Q: The target is a SiaC family regulatory phosphoprotein domain-containing protein from Bacteroidota, possibly a single domain of it: MENLYIAPTIRTPEIIFDYAKGELELIGRSIPEHAMQYYTPLFNWIDEYLTKPKANTTLNVKMEYFNTSSSKCVLEIIKKLKKLTENNHQLIVNWYYEEDDIDIKRTGEDFQVLTDFSFQFHGIDDLF

The starting binder is a nanobody, numbered sequentially along its chain: EVQLVESGGGLVQAGGSLRLSCVASGISIRKSRMAWYRQPPGNERDWVATISSDTTHYADSVKGRFTVSRDNAKNTLYLQMNSLEPEDTATYYCWDISRDIWGQGTLVTVSS

Structure prediction before any mutation:
Amino acid sequence: MENLYIAPTIRTPEIIFDYAKGELELIGRSIPEHAMQYYTPLFNWIDEYLTKPKANTTLNVKMEYFNTSSSKCVLEIIKKLKKLTENNHQLIVNWYYEEDDIDIKRTGEDFQVLTDFSFQFHGIDDLF
Amino acid sequence: EVQLVESGGGLVQAGGSLRLSCVASGISIRKSRMAWYRQPPGNERDWVATISSDTTHYADSVKGRFTVSRDNAKNTLYLQMNSLEPEDTATYYCWDISRDIWGQGTLVTVSS
Repeated sequence: MENLYIAPTIRTPEIIFDYAKGELELIGRSIPEHAMQYYTPLFNWIDEYLTKPKANTTLNVKMEYFNTSSSKCVLEIIKKLKKLTENNHQLIVNWYYEEDDIDIKRTGEDFQVLTDFSFQFHGIDDLF
Repeated sequence: EVQLVESGGGLVQAGGSLRLSCVASGISIRKSRMAWYRQPPGNERDWVATISSDTTHYADSVKGRFTVSRDNAKNTLYLQMNSLEPEDTATYYCWDISRDIWGQGTLVTVSS
């Protein structure tokens, strides 16, 4: 299975999905004009990954900002990956936020409730 | 004042090499996520390379020919360009991704 790399732009995050390591990472800002179109390749990659997942999967969410349509797409990513726990595979969701960014931390807390899955929260002074 | 200033562009023959510099002032780029983009004449900006503290990534069109690096002591980002082709002709920009700061660009012209 091939890795997925998408370079960052002014409006979209950097995407680093590594199959061999089972490590999936989203970094930066997400304010695309058409969020579903932007995120469709990520959904497709994840759907394929779920057919032959690694024993341990880590999702790192390092978002500086994301609009409402992007947040729904990120939530969908987490819901898709949660299926791993139904088939004797491990998932860790690491939610990163800058210590003074209360809005990003609150979003992660809301997503934890919405997905009914416990995240690992990492407050960092120099994330970006 | 925070600035990124590119230099090192110029006219070079196909097959030649250039090294671009991006000097940062007012900030440290030591751990910054940085990228090189280029704008060919009459076209939109295209991604060239990204460097973070741990990894580098390259566009397929430049992979194997271009190398991005960072000199923390000089607070400078570099783009080493080898085996240049006429299609590499563009204005090259450095970008501090997290701070959303762009340099003004340096023109590279590759003659056949």

A: All structures and binding outcomes here are predictions from a modelled interface, not measurements.

Q: In the model, does aspartate in place of the binder's Ser32 (CDR1), with glutamate in place of Ser98 (CDR3), tighten or loosen the complex?

A: It tightens the modelled complex greatly, and this mutant becomes the reference. Neither new side chain holds a steady contact, and Ser98's packing on the target's Phe128 disappears. The binder's Lys31, however, gains a salt bridge to the target's Asp126, so the benefit may be indirect.

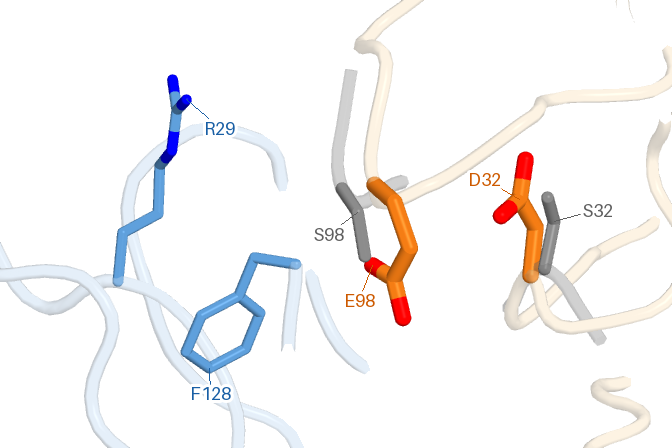
Glutamate replacing Ser98 and aspartate replacing Ser32, with old side chains gray, new ones orange, and the target's Arg29 and Phe128 blue. In every panel, a dashed line is a polar contact in that particular model; a bond that most other predictions lack is treated as absent in the text.

Q: What does valine in place of Ile97, in CDR3, do to the strength of the complex?

A: Nothing notable is predicted, so the reference stands. Both residues rest against the target's Pro8, and the binder's Glu98 now reaches the target's Phe128. Valine is shorter but branches at the same carbon, which apparently suffices here.

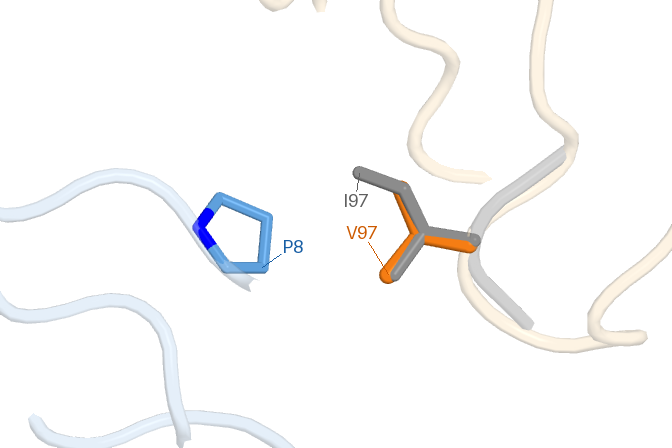
Valine replacing Ile97, with the target's Pro8.

Q: Would arginine in place of Thr55, in CDR2, help or hurt the interaction?

A: It is predicted to help, and Arg55 is carried forward. Threonine makes no lasting contact, whereas the long, positive arginine forms a salt bridge with the target's Glu25. That seems to outweigh repulsion from the target's nearby Lys62.

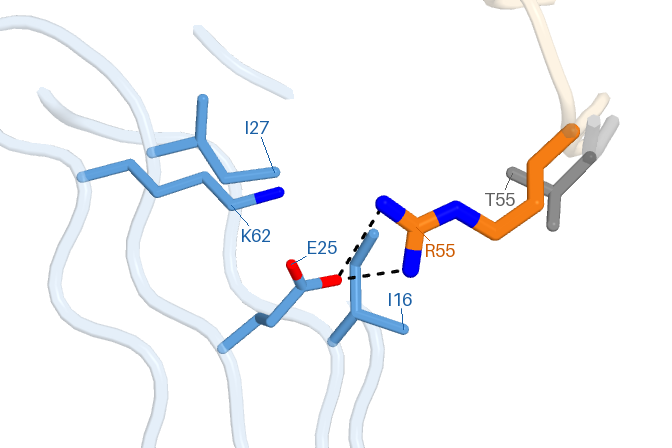
Arginine replacing Thr55, with the target's Ile16, Glu25, Ile27 and Lys62.

Q: Does arginine in place of His57 (CDR2), with asparagine in place of Arg99 (CDR3), tighten or loosen the complex?

A: It loosens the modelled complex sharply, and both are discarded. Arg57 preserves histidine's packing on the target's Tyr5 and Ile16 and adds a salt bridge to Glu14, but the binder's Thr50 loses its hydrogen bond to Tyr5. Position 99 has no steady contact either way. The contacts hardly explain so large a drop.

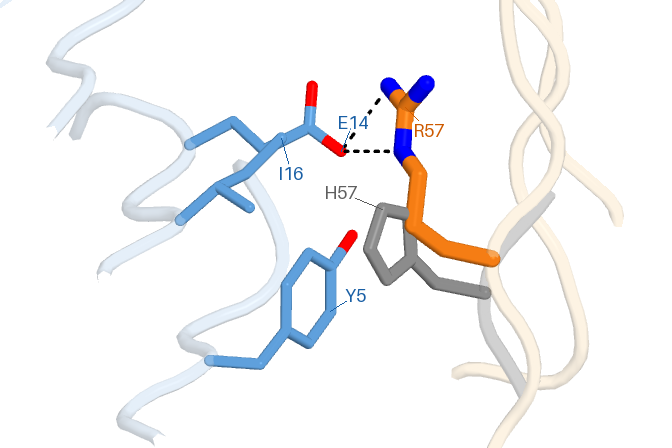
Arginine replacing His57, with the target's Tyr5, Glu14 and Ile16.

Q: What does arginine in place of Lys31 (CDR1), with valine in place of Thr50 (CDR2), do to the complex's strength?

A: It strengthens the predicted complex, making this the reference. Arg31 keeps the salt bridge to the target's Asp126 and also packs against it. Val50 trades threonine's hydrogen bond to the target's Tyr5 for nonpolar contact with Pro8.

Meanwhile, the binder's Arg55 leaves the target's Glu25 and Lys62, pairs with Glu14 and takes over Ile16 from the binder's His57. Framework Trp102 settles on the target's Ile10. Better packing and less repulsion may both contribute, but neither substitution can be credited alone.

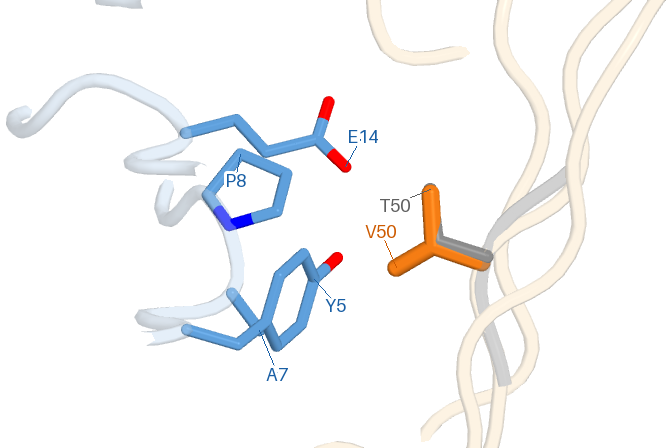
Valine replacing Thr50, with the target's Tyr5, Ala7, Pro8 and Glu14.

Q: Would leucine in place of Arg31 and tyrosine in place of Arg33, both in CDR1, help or hurt?

A: They hurt badly in the prediction and are dropped. In the reference, Arg31 pairs with the target's Asp126, while Arg33 pairs with Glu14 and lies against Ile27. Neutral replacements cannot form those salt bridges, a plausible cause, though the mutant's placement is too uncertain to show its contacts.

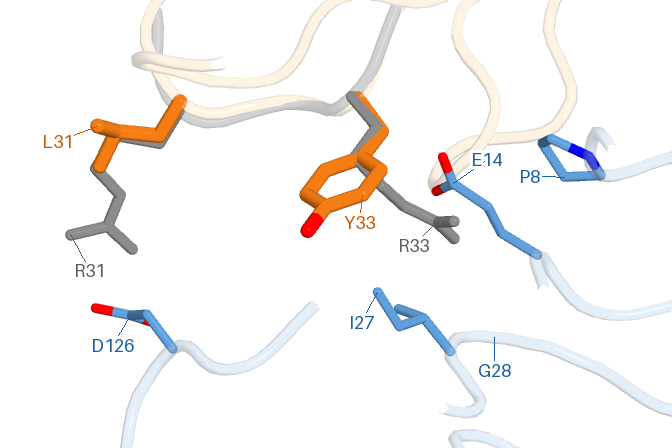
Tyrosine replacing Arg33 and leucine replacing Arg31, overlaid on the reference pose, with the target's Pro8, Glu14, Ile27, Gly28 and Asp126.

Q: Does leucine in place of Ile97 tighten or loosen the complex?

A: It loosens the modelled complex considerably, so isoleucine stays. Leucine still touches the target's Pro8, but the reference's backbone hydrogen bond from position 97 to the target's Arg29 is gone. Since valine is tolerated earlier, branching next to the backbone may help hold this loop in shape.

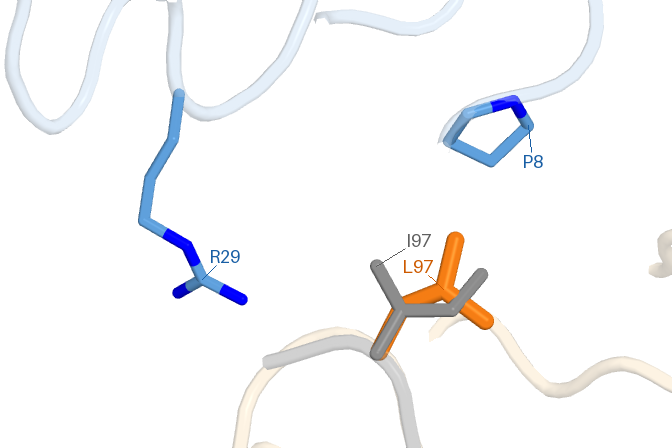
Leucine replacing Ile97, with the target's Pro8 and Arg29.

Q: What does methionine in place of Arg33, with glutamine in place of Ile97, do to the complex's strength?

A: Predicted binding is far weaker, and the reference holds. No reliable pose emerges, so the explanation is tentative. Methionine lacks Arg33's charge for the target's Glu14, and glutamine puts a polar group where isoleucine offers Pro8 a nonpolar surface.

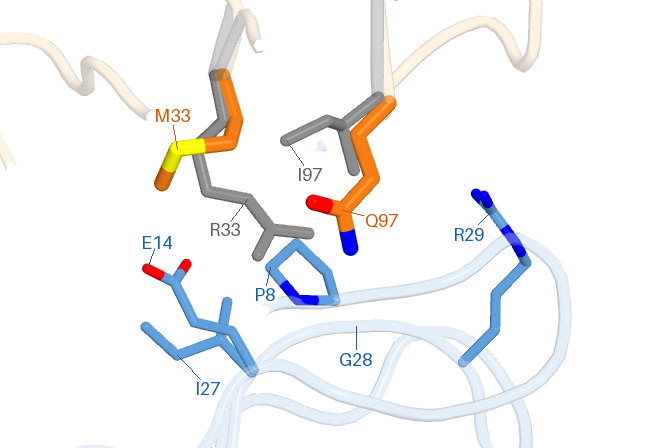
Glutamine replacing Ile97 and methionine replacing Arg33, overlaid on the reference pose, with the target's Pro8, Glu14, Ile27, Gly28 and Arg29.

Q: Would serine in place of Arg33, with tyrosine in place of Asp100 in CDR3, help or hurt?

A: The pair is predicted to hurt greatly and is not kept. Ser33 still touches the target's Ile27 but offers Glu14 only a hydrogen bond. Where Asp100 grazes the target's Ile10 and Arg29, tyrosine packs on both and on Glu64, and hydrogen-bonds to Ile10's backbone.

The binder also shifts. Its Ile97 and Glu98 reach the target's Ile27, but its Arg55 moves from Glu14 to Glu25, its Trp95 leaves Ile10, and its Ile97 loses the bond to Arg29. The added contacts apparently cannot repay these losses.

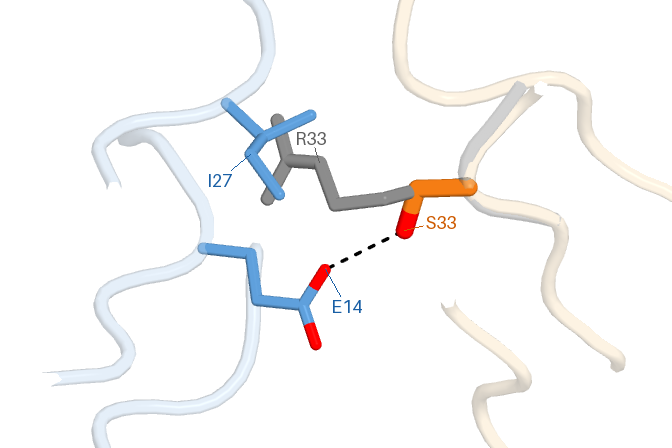
Serine replacing Arg33, with the reference binder overlaid on the new pose and the target's Glu14 and Ile27 drawn.

Q: Does arginine in place of His57, with serine in place of Glu98, tighten or loosen the complex?

A: The modelled complex is much looser, so neither is adopted. Arg57 stays on the target's Tyr5, while position 98 moves from Phe128 to Leu127. The binder's Arg55 abandons the target's Glu14 and Ile16 for Glu25, near Lys62, and its Trp102 leaves Ile10. Both mutants with Arg57 fare poorly, but neither isolates it.

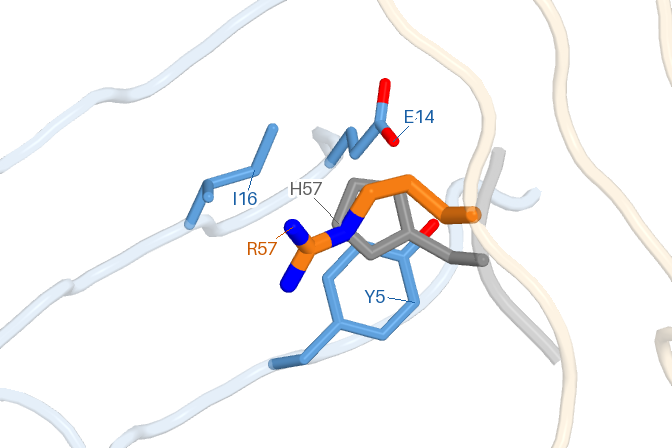
Arginine replacing His57, with the target's Tyr5, Glu14 and Ile16.

Q: What does threonine in place of Trp95, in CDR3, do to the complex's strength?

A: It weakens predicted binding severely, and tryptophan remains. The broad indole ring covers the target's loop at Pro8, Thr9 and Ile10, whereas threonine makes no steady contact. It is probably too small to bury that surface.

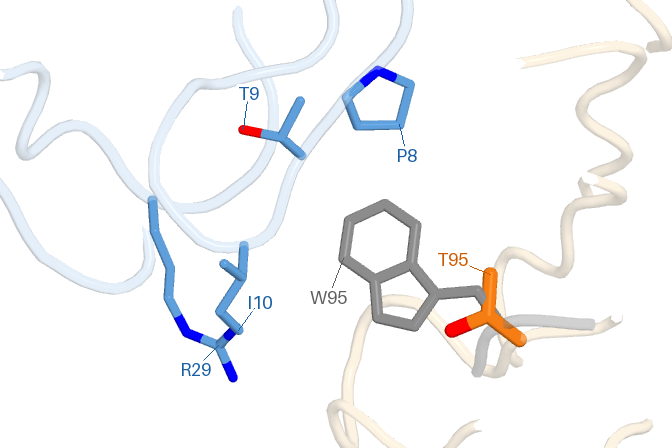
Threonine replacing Trp95, with the target's Pro8, Thr9, Ile10 and Arg29.

Q: Would threonine in place of Arg55, with serine in place of Glu98, help or hurt?

A: These reversions hurt substantially in the model and are set aside. Thr55 loses arginine's salt bridge to the target's Glu14 and its packing on Ile16, while Ser98 still meets Phe128. The binder's Asp100 gains contact with the target's Arg29, but its Ile97 loses the backbone bond there. Position 55 shows the clearer loss, though either substitution may contribute.

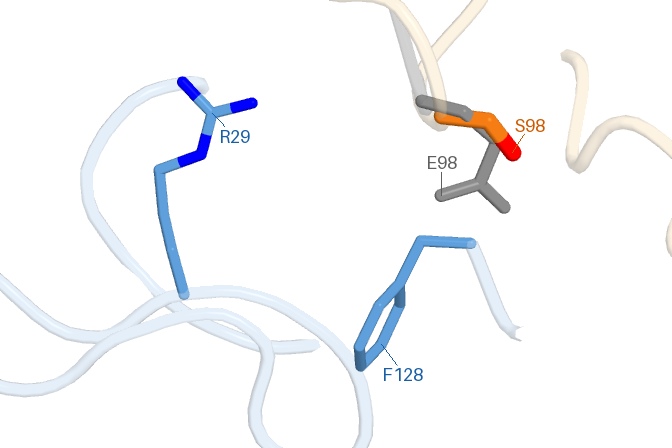
Serine replacing Glu98, with the target's Arg29 and Phe128.

Q: Does leucine in place of Arg55 tighten or loosen the complex?

A: It loosens the modelled complex, so arginine stays. Leucine cannot pair with the target's Glu14 and only brushes Ile16, which the binder's His57 picks up. The binder's Ile97 also loses its bond to the target's Arg29. Position 55 seems to need reach and charge more than hydrophobicity.

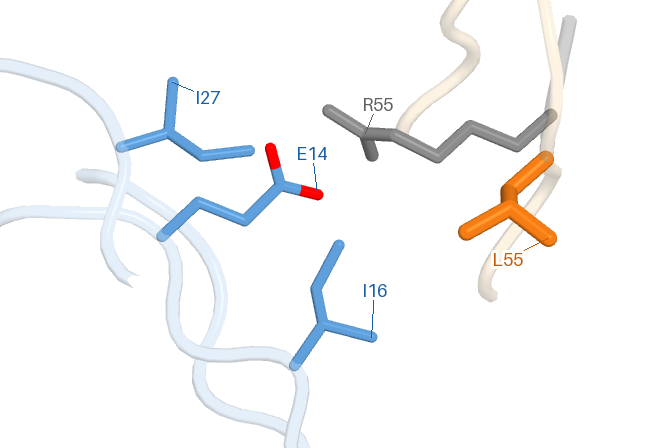
Leucine replacing Arg55, with the target's Glu14, Ile16 and Ile27.

Q: What does valine in place of Arg33, with arginine in place of Ile97, do to the complex's strength?

A: It greatly weakens the predicted complex, and both are rejected. Val33 gives up the target's Glu14 and Ile27 and merely skims Pro8. Arg97 keeps the backbone bond to the target's Arg29 but leaves Pro8, and its positive charge near Arg29 is probably repelled. The binder's His57 gains the target's Ile16, and its Asp100 replaces Trp102 on Ile10.

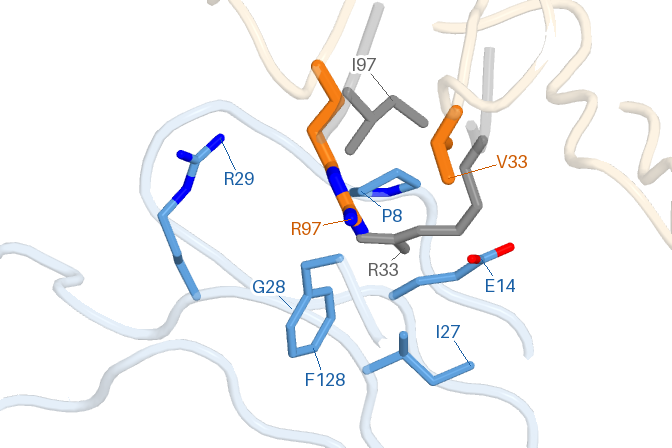
Arginine replacing Ile97 and valine replacing Arg33, with the target's Pro8, Glu14, Ile27, Gly28, Arg29 and Phe128.

Q: Would alanine in place of Arg33, with valine in place of Ile97, help or hurt?

A: They are predicted to hurt heavily, leaving the reference unchanged. The model cannot place this mutant with confidence. Valine alone is neutral on an earlier reference, so suspicion falls on alanine, which lacks arginine's charge for the target's Glu14 and its long stem for packing on Ile27.

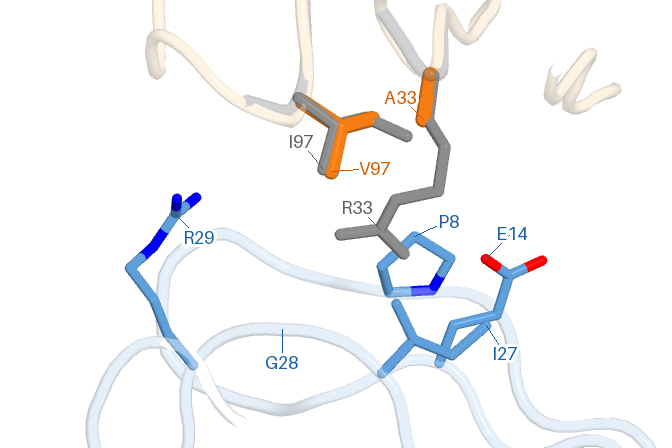
Alanine replacing Arg33 and valine replacing Ile97, overlaid on the reference pose, with the target's Pro8, Glu14, Ile27, Gly28 and Arg29.

Q: Does threonine in place of Val50, with valine in place of Ile97, tighten or loosen the complex?

A: It loosens the modelled complex, and neither is kept. Val97 preserves isoleucine's contacts with the target's Pro8 and Arg29, while Thr50 swaps Pro8 for a hydrogen bond to Tyr5. The binder's Arg55 returns from the target's Glu14 to Glu25, yielding Ile16 to His57, and its Asp100 replaces Trp102 on Ile10. This largely undoes the rearrangement that arrives with Val50, suggesting that valine there supports it.

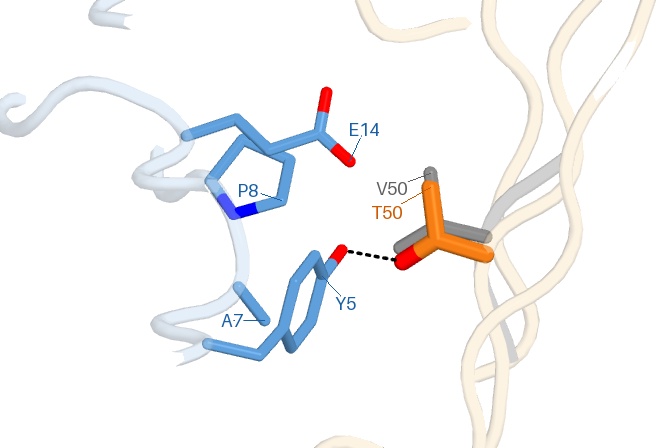
Threonine replacing Val50, with the target's Tyr5, Ala7, Pro8 and Glu14.

Q: Which design comes out best?

A: The one carrying Arg31, Asp32, Val50, Arg55 and Glu98, with a confidently modelled interface and far stronger predicted binding than the start: EVQLVESGGGLVQAGGSLRLSCVASGISIRRDRMAWYRQPPGNERDWVAVISSDRTHYADSVKGRFTVSRDNAKNTLYLQMNSLEPEDTATYYCWDIERDIWGQGTLVTVSS

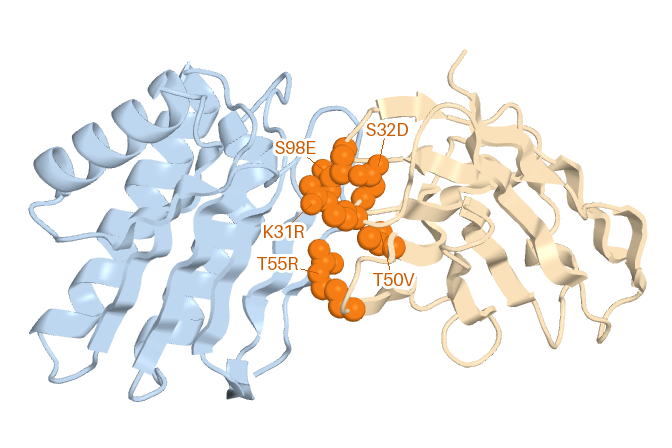
The whole final complex, with the target pale blue, the binder pale orange and side chains that differ from the start as orange spheres.

Q: What does this target want from a binder?

A: The predictions favor long, positive side chains facing its acidic residues: the binder's Arg33 and Arg55 at the target's Glu14, with additional packing on Ile27 and Ile16 respectively, and Arg31 at Asp126.

They also favor nonpolar cover for the target's loop from Pro8 to Ile10: a large aromatic at binder position 95, isoleucine or possibly valine at 97, and probably valine at 50. Around these, the binder's Tyr37 bonds to the target's Pro8 backbone, Trp47 and His57 rest on Tyr5, Trp102 on Ile10, and Glu98 on Phe128.

They disfavor shrinking Trp95, neutralizing Arg55 and putting leucine at 97. Judging only from paired substitutions, it also seems best to avoid replacing Arg33, putting arginine at 57, serine at 98, or a polar or positive side chain at 97.